# Mutating a minibinder against a bS18 acetyltransferase

The target was [ribosomal protein bS18]-alanine N-acetyltransferase from Rhodobacterales, or possibly one domain of it.

Target sequence: MIPETMAALHRRADAASRHWSAAEYAQLSTAENGLLICGNHGFVLGQLSASEAEIFMIIVDPTHQRRGLGLVYLSRFETKAHSAGATRVFLEVAASNQPAQALYKRAGYQRVGTRKNYYKAPEAQPEDALVLQKVIA

Starting minibinder sequence: MIRVYIRRIVLDDGTEAFAFINPNGEEDYIEIPENATPEEYRMAYNLLRRMVLDAYAGYDIEIILE

Co-folded model of the target and the binder:
């Protein structure tokens, strides 16, 4: 999946958040420690650092949501991260993003912390990021 | 140079946590598991420390464990 396609899919899948540009996706997906899992209808983008993996973005095409694809792509990311030496995966998710929180909870992630007022959107009140983590080894 | 203090705090529900004050003046934290093993304790500290470095990216800082 090329960066332009990732950016377009992000805009279709999540109208409310800050949309990443094709250039941002290109920079992160081509980074030496970058980790990208692509499916036919979505992707998971993150990075590896020593024994830890971070998820930056998970996107599923809205016309294919609620079919378990988020869990499938997330499981593939975790498998690839573990094969590369990661023993845990962590991420930040907006406190208001209930669909993503539900996905991660089903995948066995647990809340381990908070970043106060981490997300600042135009014309919206700041909101906390929940820090979620899963041990994968 | 900015000194960033990592503190042990107790959350409202009695859970212990590592915490620091971010550049916006807010307190960020990572929970310490109940009856944490030494490894779990270290992992919680290390994750909090990464959060400090990320929050203060571009600053010249010294991290101090209180």
């Amino acid at each position: 999946m090329i960066p332009e396609t990732m950016a377009a899919l992000h805009r279709r899948a999540d109208a409310a958040s800050r949309h990443w540009s094709a250039a941002e996706y290109a920079q992160l997906s081509t980074a030496e420690n970058g980790l990208l899992i692509c499916g036919n209808h979505g992707f998971v983008l993150g990075q590896l650092s020593a024994s830890e993996a971070e998820i930056f973005m998970i996107i599923v095409d809205p016309t294919h949501q609620r079919r378990g694809l988020g869990l499938v792509y997330l499981s593939r990311f975790e498998t690839k991260a573990h094969s590369a030496g990661a023993t845990r995966v962590f991420l930040e998710v907006a406190a208001s993003n209930q669909p993503a929180q539900a996905l991660y909870k089903r995948a066995g992630y647990q809340r381990v912390g908070t970043r106060k007022n981490y997300y600042k959107a135009p014309e919206a009140q700041p909101e906390d990021a929940l820090v979620l983590q899963k041990v994968i080894a | 140079m900015i000194r960033v203090y990592i503190r042990r705090i107790v959350l409202d529900d009695g859970t212990e946590a590592f915490a620091f004050i971010n550049p916006n003046g807010e307190e960020d934290y990572i929970e310490i598991p109940e009856n944490a093993t030494p490894e779990e304790y270290r992992m919680a500290y290390n994750l909090l420390r990464r959060m400090v470095l990320d929050a203060y990216a571009g600053y010249d800082i010294e991290i101090i464990l209180e």

Every structure and binding effect described here was computed, and none was measured.

Round 1. Glu27Gln, in the binder's third strand, was expected to leave affinity about where it was. The glutamate had only grazed the target's Lys116, and the glutamine did the same, which suggested that the charge contributed little in this setting. The starting design remained the baseline, the best design so far.

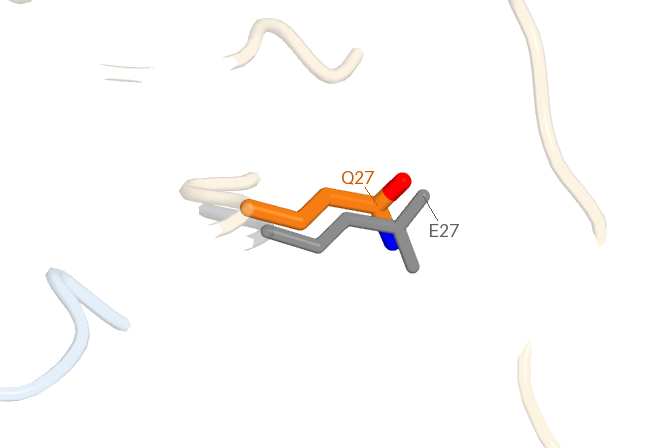
Glu27Gln is shown with the old side chain gray and the new one orange; target residues, blue in close-ups, were too distant to be drawn. The close-ups each come from a single predicted structure, whose polar contacts are dashed; a bond that most other predictions lack is treated as absent in the text.

Round 2. Ile30Leu in the third strand, together with Met51Leu in the first helix, was predicted to destabilize the complex. Ile30 had rested against the target's Val112 and Val131, and Met51 against its Arg115. The mutant could not be placed reliably on the target, so its contacts were unknown. Both mutations kept a hydrophobic side chain, pointing to shape as a possible cause. Neither was kept.

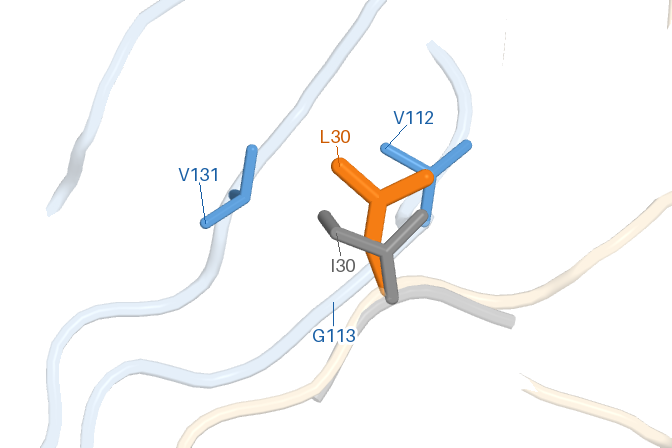
The binder's Ile30Leu is shown with target residues Val112, Gly113 and Val131.

Round 3. The design with Asp28Glu and Glu31Lys, both in the third strand, was expected to be a stronger binder. Asp28 had lain against the target's Arg115 and hydrogen-bonded to the backbone of its Lys116. Glu28 traded that bond for a salt bridge with Arg115, plausibly thanks to its extra methylene. Lys31, like the glutamate before it, touched the target's Val112 and paired with its backbone. The binder's Glu27 also gained a backbone-to-backbone hydrogen bond with Lys116. The salt bridge was an attractive explanation, but neither mutation was tested alone. Both entered the baseline.

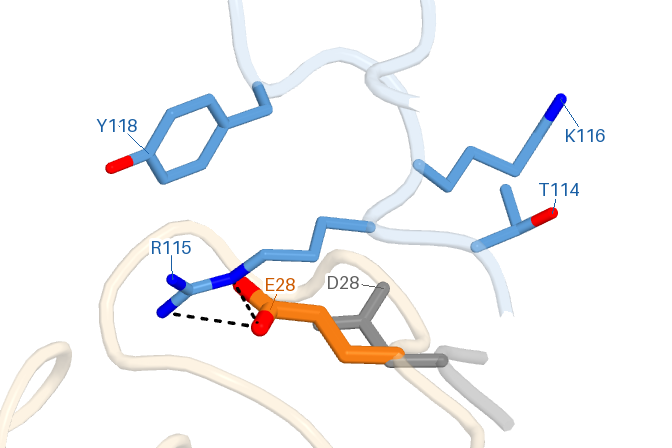
Asp28Glu appears beside the target's Thr114, Arg115, Lys116 and Tyr118.

Round 4. Glu28Gln with Met51Ser was expected to reduce affinity sharply. In the baseline, both binder residues met the target's Arg115: Glu28 through its salt bridge, and Met51 through packing and a backbone hydrogen bond. Met51 also reached the target's Val131. No dependable model of the mutant complex emerged, but removing a charge and a long nonpolar side chain from around one arginine could have undermined the site. The baseline stood.

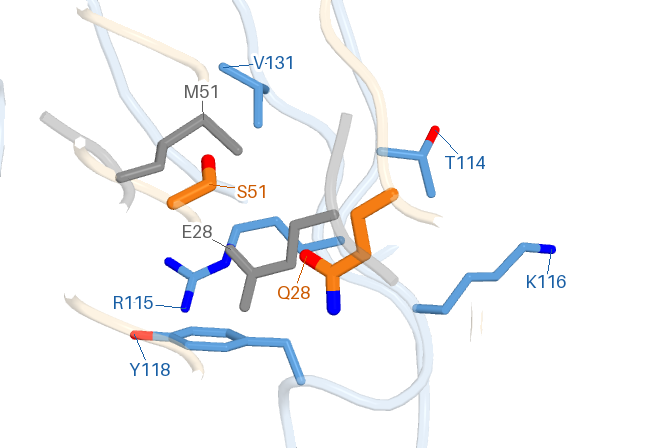
Glu28Gln and Met51Ser are drawn with the target's Thr114, Arg115, Lys116, Tyr118 and Val131.

Round 5. Two mutations in the first helix, Met43Ala and Ala55Ser, were predicted to stabilize the complex greatly. Ala43 still sat against the target's Arg88, as the much larger methionine had. Ala55 had hardly reached the target's Arg115, whereas Ser55, with its added hydroxyl, hydrogen-bonded to it. The binder's Arg50 also gained a hydrogen bond to the target's Ser49. Less bulk near Arg88, another polar partner for Arg115, or both might have been responsible. The pair was carried forward.

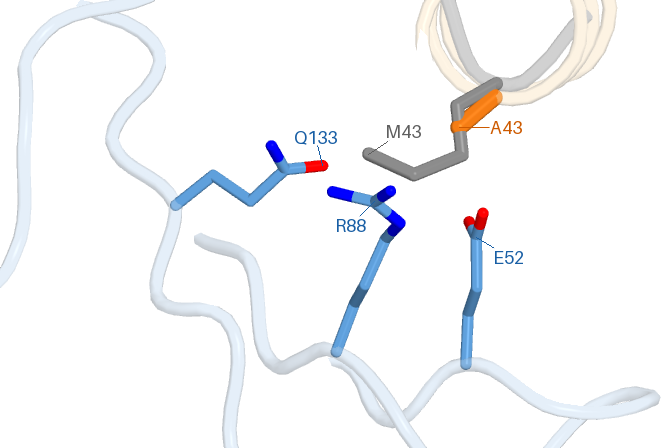
Met43Ala is shown among the target's Glu52, Arg88 and Gln133.

Round 6. Combining Glu26Ala and Glu27Gln in the third strand was expected to hurt binding. Glu26 had touched the target's Lys116 and Asn117 and hydrogen-bonded to the latter; alanine, with no polar side chain, kept only the Lys116 contact. Gln27 lost the backbone pairing with Lys116. The binder's Glu28 picked up contacts with that lysine, but its Arg50 and Met51 lost hydrogen bonds to the target's Ser49 and Arg115, respectively. The disturbance thus seemed to extend to the helix, and the mutations were dropped.

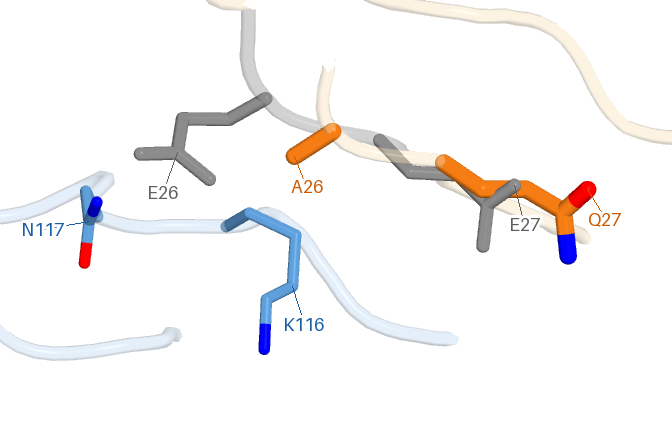
Glu26Ala and Glu27Gln appear with the target's Lys116 and Asn117.

Round 7. With Glu28Gln in the strand and Glu39Asp in the helix, the design was expected to be a much weaker binder. Neutral Gln28 stayed against the target's Arg115 and bonded to the backbone of its Lys116, but made no salt bridge. Asp39 kept its charge yet seemed too short to preserve Glu39's bridge to the target's Arg88. Hydrogen bonds from the binder's Glu27, Arg50 and Met51 also disappeared. A new salt bridge from Glu26 to the target's Lys120 apparently could not compensate, and the baseline was retained.

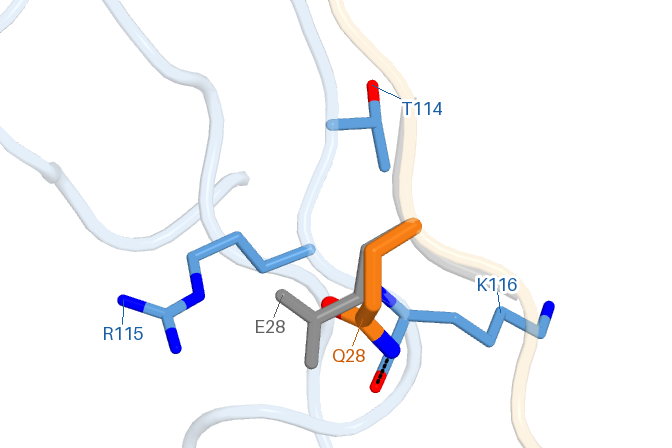
Glu28Gln is drawn beside target residues Thr114, Arg115 and Lys116.

Round 8. Ile30Val with Met51Leu was expected neither to help nor to hurt appreciably. Valine, one carbon smaller, gave up isoleucine's packing against the target's Val112 and Val131 and only brushed its Val112 and Gly113. Leu51 remained against the target's Arg115 without methionine's backbone hydrogen bond. The lost contacts did not explain the even result: either they mattered little or the mutations offset each other. The baseline did not change.

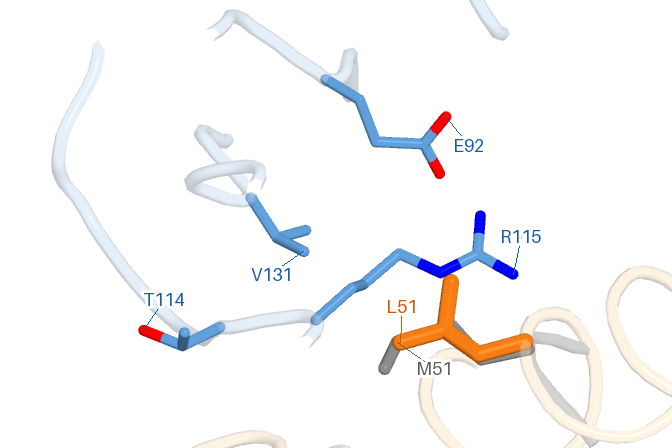
Met51Leu is shown with the target's Glu92, Thr114, Arg115 and Val131.

Round 9. The strand mutations Glu27Arg and Lys31Arg were expected to reduce affinity. Arg31 preserved lysine's packing and backbone bond with the target's Val112, but Arg27 lost the backbone bond to its Lys116. The binder's Glu28 gained contacts with Lys116, while Met51 lost its hydrogen bond to the target's Arg115. A positive charge at position 27 may have suited this basic stretch of the target poorly, although that effect was not isolated. Both mutations were set aside.

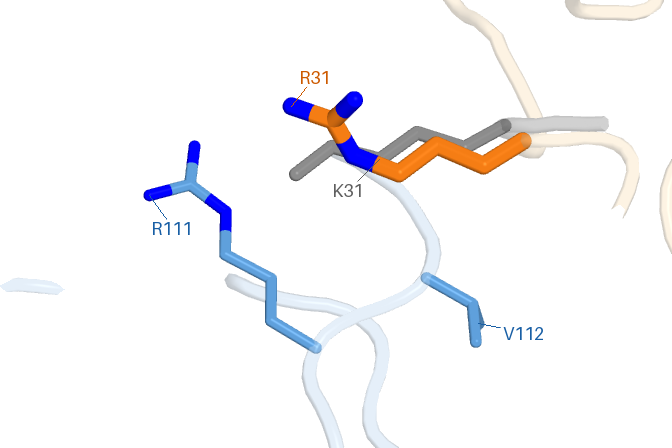
Lys31Arg appears next to the target's Arg111 and Val112.

Round 10. Glu28Lys and Tyr29Glu, neighbors in the strand, were predicted to destabilize the complex severely. Tyr29 had lain over the target's Gly113 and Thr114, holding the threonine through backbone pairing and a further hydrogen bond. The mutant had no trustworthy bound arrangement. It probably suffered from losing the aromatic ring, from replacing the acidic partner of the target's Arg115 with a positive charge, or from both. It was discarded.

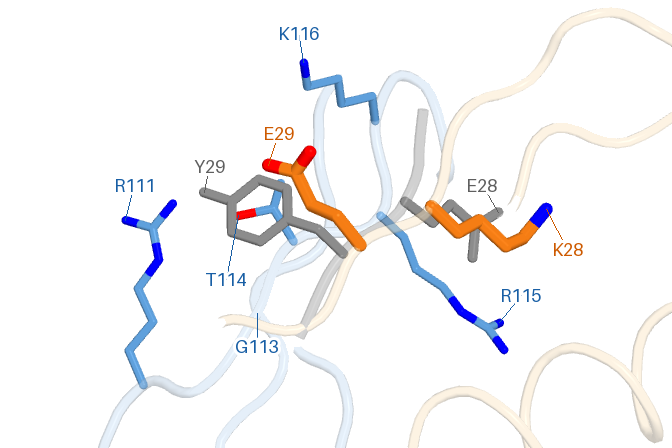
Tyr29Glu and Glu28Lys are drawn with the target's Arg111, Gly113, Thr114, Arg115 and Lys116.

Round 11. A weaker binder was expected from Glu28His in the strand and Leu47Met in the helix. His28 touched the target's Arg115 and Lys116 and hydrogen-bonded to both, but the salt bridge was gone. Met47 lay against the target's Phe90, as leucine had. Elsewhere, Glu26 gained a salt bridge to the target's Lys120, and Ile30 lost its packing against the target's Val112. Hydrogen bonds may have been an incomplete substitute for charge pairing, though the more flexible methionine could also have carried a cost. The baseline held.

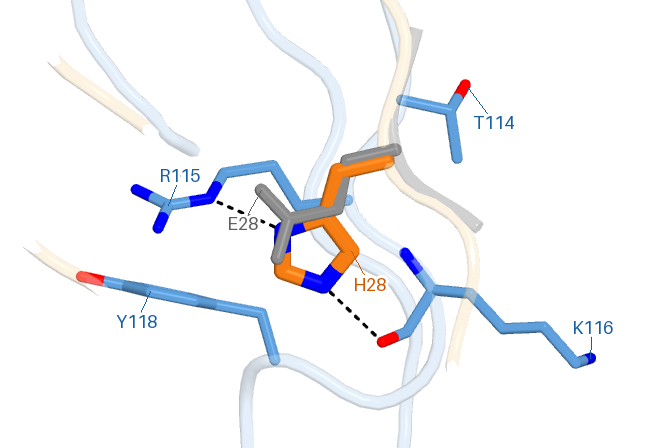
Glu28His is shown among target residues Thr114, Arg115, Lys116 and Tyr118.

Round 12. Glu26Gln in the strand plus Leu47Phe in the helix was expected to hurt binding badly. Glu26 had hydrogen-bonded to the target's Asn117, and Leu47 had made a hydrophobic contact with its Phe90. The new complex was too uncertain for contacts to be read. A rigid ring might have crowded Phe90, or the lost charge might have mattered beside the target's Lys116. Neither mutation was adopted.

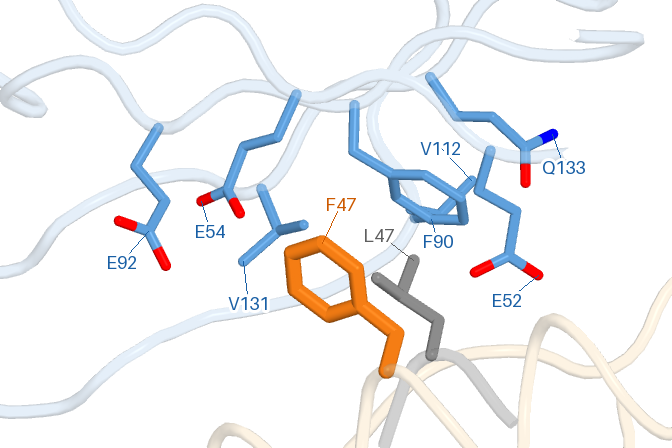
Leu47Phe appears with the target's Glu52, Glu54, Phe90, Glu92, Val112, Val131 and Gln133.

Round 13. Ala43Pro and Arg50Ala, both in the helix, were expected to reduce affinity greatly. Ala43 had touched the target's Arg88, while Arg50 had hydrogen-bonded to its Ser49, formed a salt bridge with its Glu52 and leaned on its Phe90. No convincing placement was found for the mutant. Alanine could supply neither the reach nor the charge of arginine, and proline might have distorted the helix, so either could have been responsible. The baseline was kept.

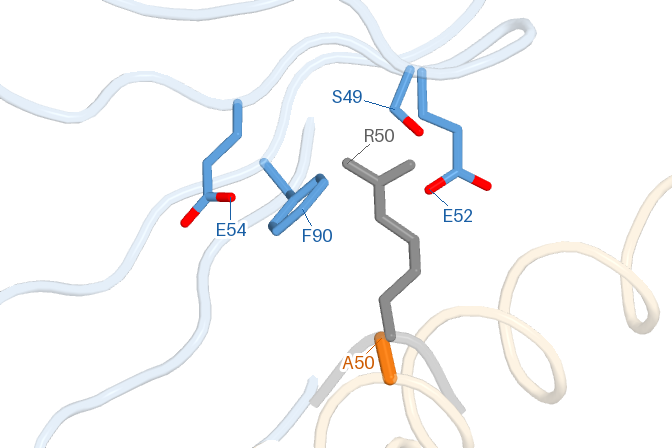
Arg50Ala is drawn beside the target's Ser49, Glu52, Glu54 and Phe90.

Round 14. Lys31Val with Met51Gln was predicted to destabilize the complex substantially. Val31 kept the contacts with the target's Val112, and Gln51 stayed against its Arg115, exchanging the hydrogen bond there for one to the backbone of its Thr114. Although the binder's Glu28 gained contacts with the target's Lys116, other strand contacts fell away: Glu26 stopped packing against the target's Asn117, and Glu27 and Tyr29 each lost a hydrogen bond, to Lys116 and Thr114 respectively. A polar amide at position 51 may have unsettled the strand pairing, but valine's part could not be excluded. Both were rejected.

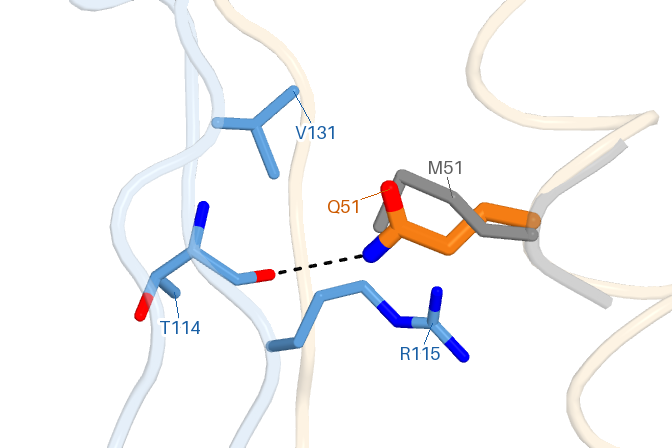
Met51Gln is shown with target residues Thr114, Arg115 and Val131.

Round 15. Met51Leu alone was expected to enhance affinity. Leucine kept the packing against the target's Arg115 and lost the backbone hydrogen bond, so the contacts did not explain the gain. Perhaps a less flexible hydrophobic side chain was easier to hold in place. The result suggested that Ile30Val had cancelled this benefit in round 8. It also cast suspicion on Ile30Leu in round 2, though that round had a different baseline. Met51Leu was carried forward.

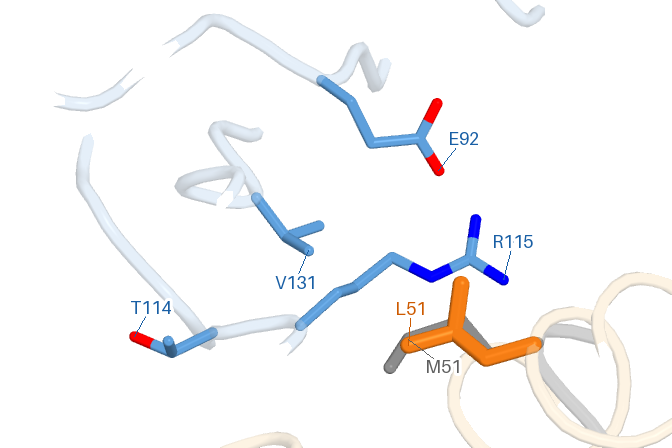
Met51Leu appears among the target's Glu92, Thr114, Arg115 and Val131.

Round 16. The design with Asn24Gln in a loop and Arg50Pro in the helix was expected to be a far weaker binder. Asn24 had only skimmed the target's Lys120, whereas Arg50 had engaged its Ser49, Glu52 and Phe90. How the mutant would sit on the target remained unresolved. Proline was the likelier cause, since it removed the arginine side chain and tends to break helices, but it was not tested separately. The baseline stayed as it was.

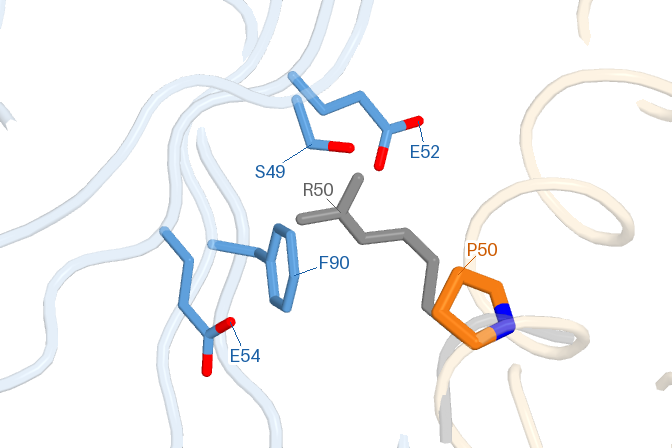
Arg50Pro is drawn with the target's Ser49, Glu52, Glu54 and Phe90.

The best design overall came from round 15 and carried Asp28Glu, Glu31Lys, Met43Ala, Met51Leu and Ala55Ser. It was expected to be a much stronger binder than the starting design, and its interface was modelled with confidence.

Final sequence: MIRVYIRRIVLDDGTEAFAFINPNGEEEYIKIPENATPEEYRAAYNLLRRLVLDSYAGYDIEIILE

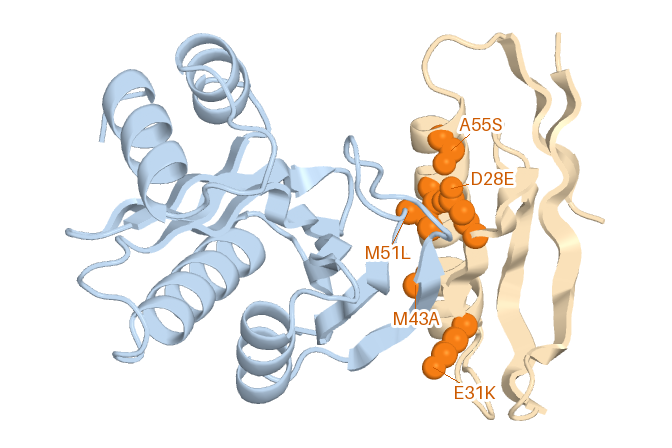
The whole final complex is shown with the target pale blue, the binder pale orange and the side chains that differed from the start as orange spheres.

The predictions favored a binder strand whose backbone paired, at positions 27, 29 and 31, with the target's Lys116, Thr114 and Val112. Along that strand, the best design offered a polar Glu26 to the target's Asn117, an aromatic Tyr29 to its Gly113 and Thr114, and a branched, hydrophobic Ile30 to its Val131. The predictions also favored surrounding the target's Arg115 with acidic Glu28 and Asp54, hydrogen-bonding Ser55 and nonpolar Leu51. Elsewhere on the helix, Glu39 and a small Ala43 faced the target's Arg88, aliphatic Leu47 met its Phe90, and a long, positive Arg50 reached its Ser49 and Glu52.

The changes to avoid were less certain individually, because they all came in pairs. On the binder, the predictions went against designs that removed the negative charge at 26 or 28, reversed it at 27, shortened Glu39, or replaced Tyr29, Leu47 or Arg50. They likewise favored leaving Ile30 intact, keeping position 51 nonpolar and keeping proline out of the helix.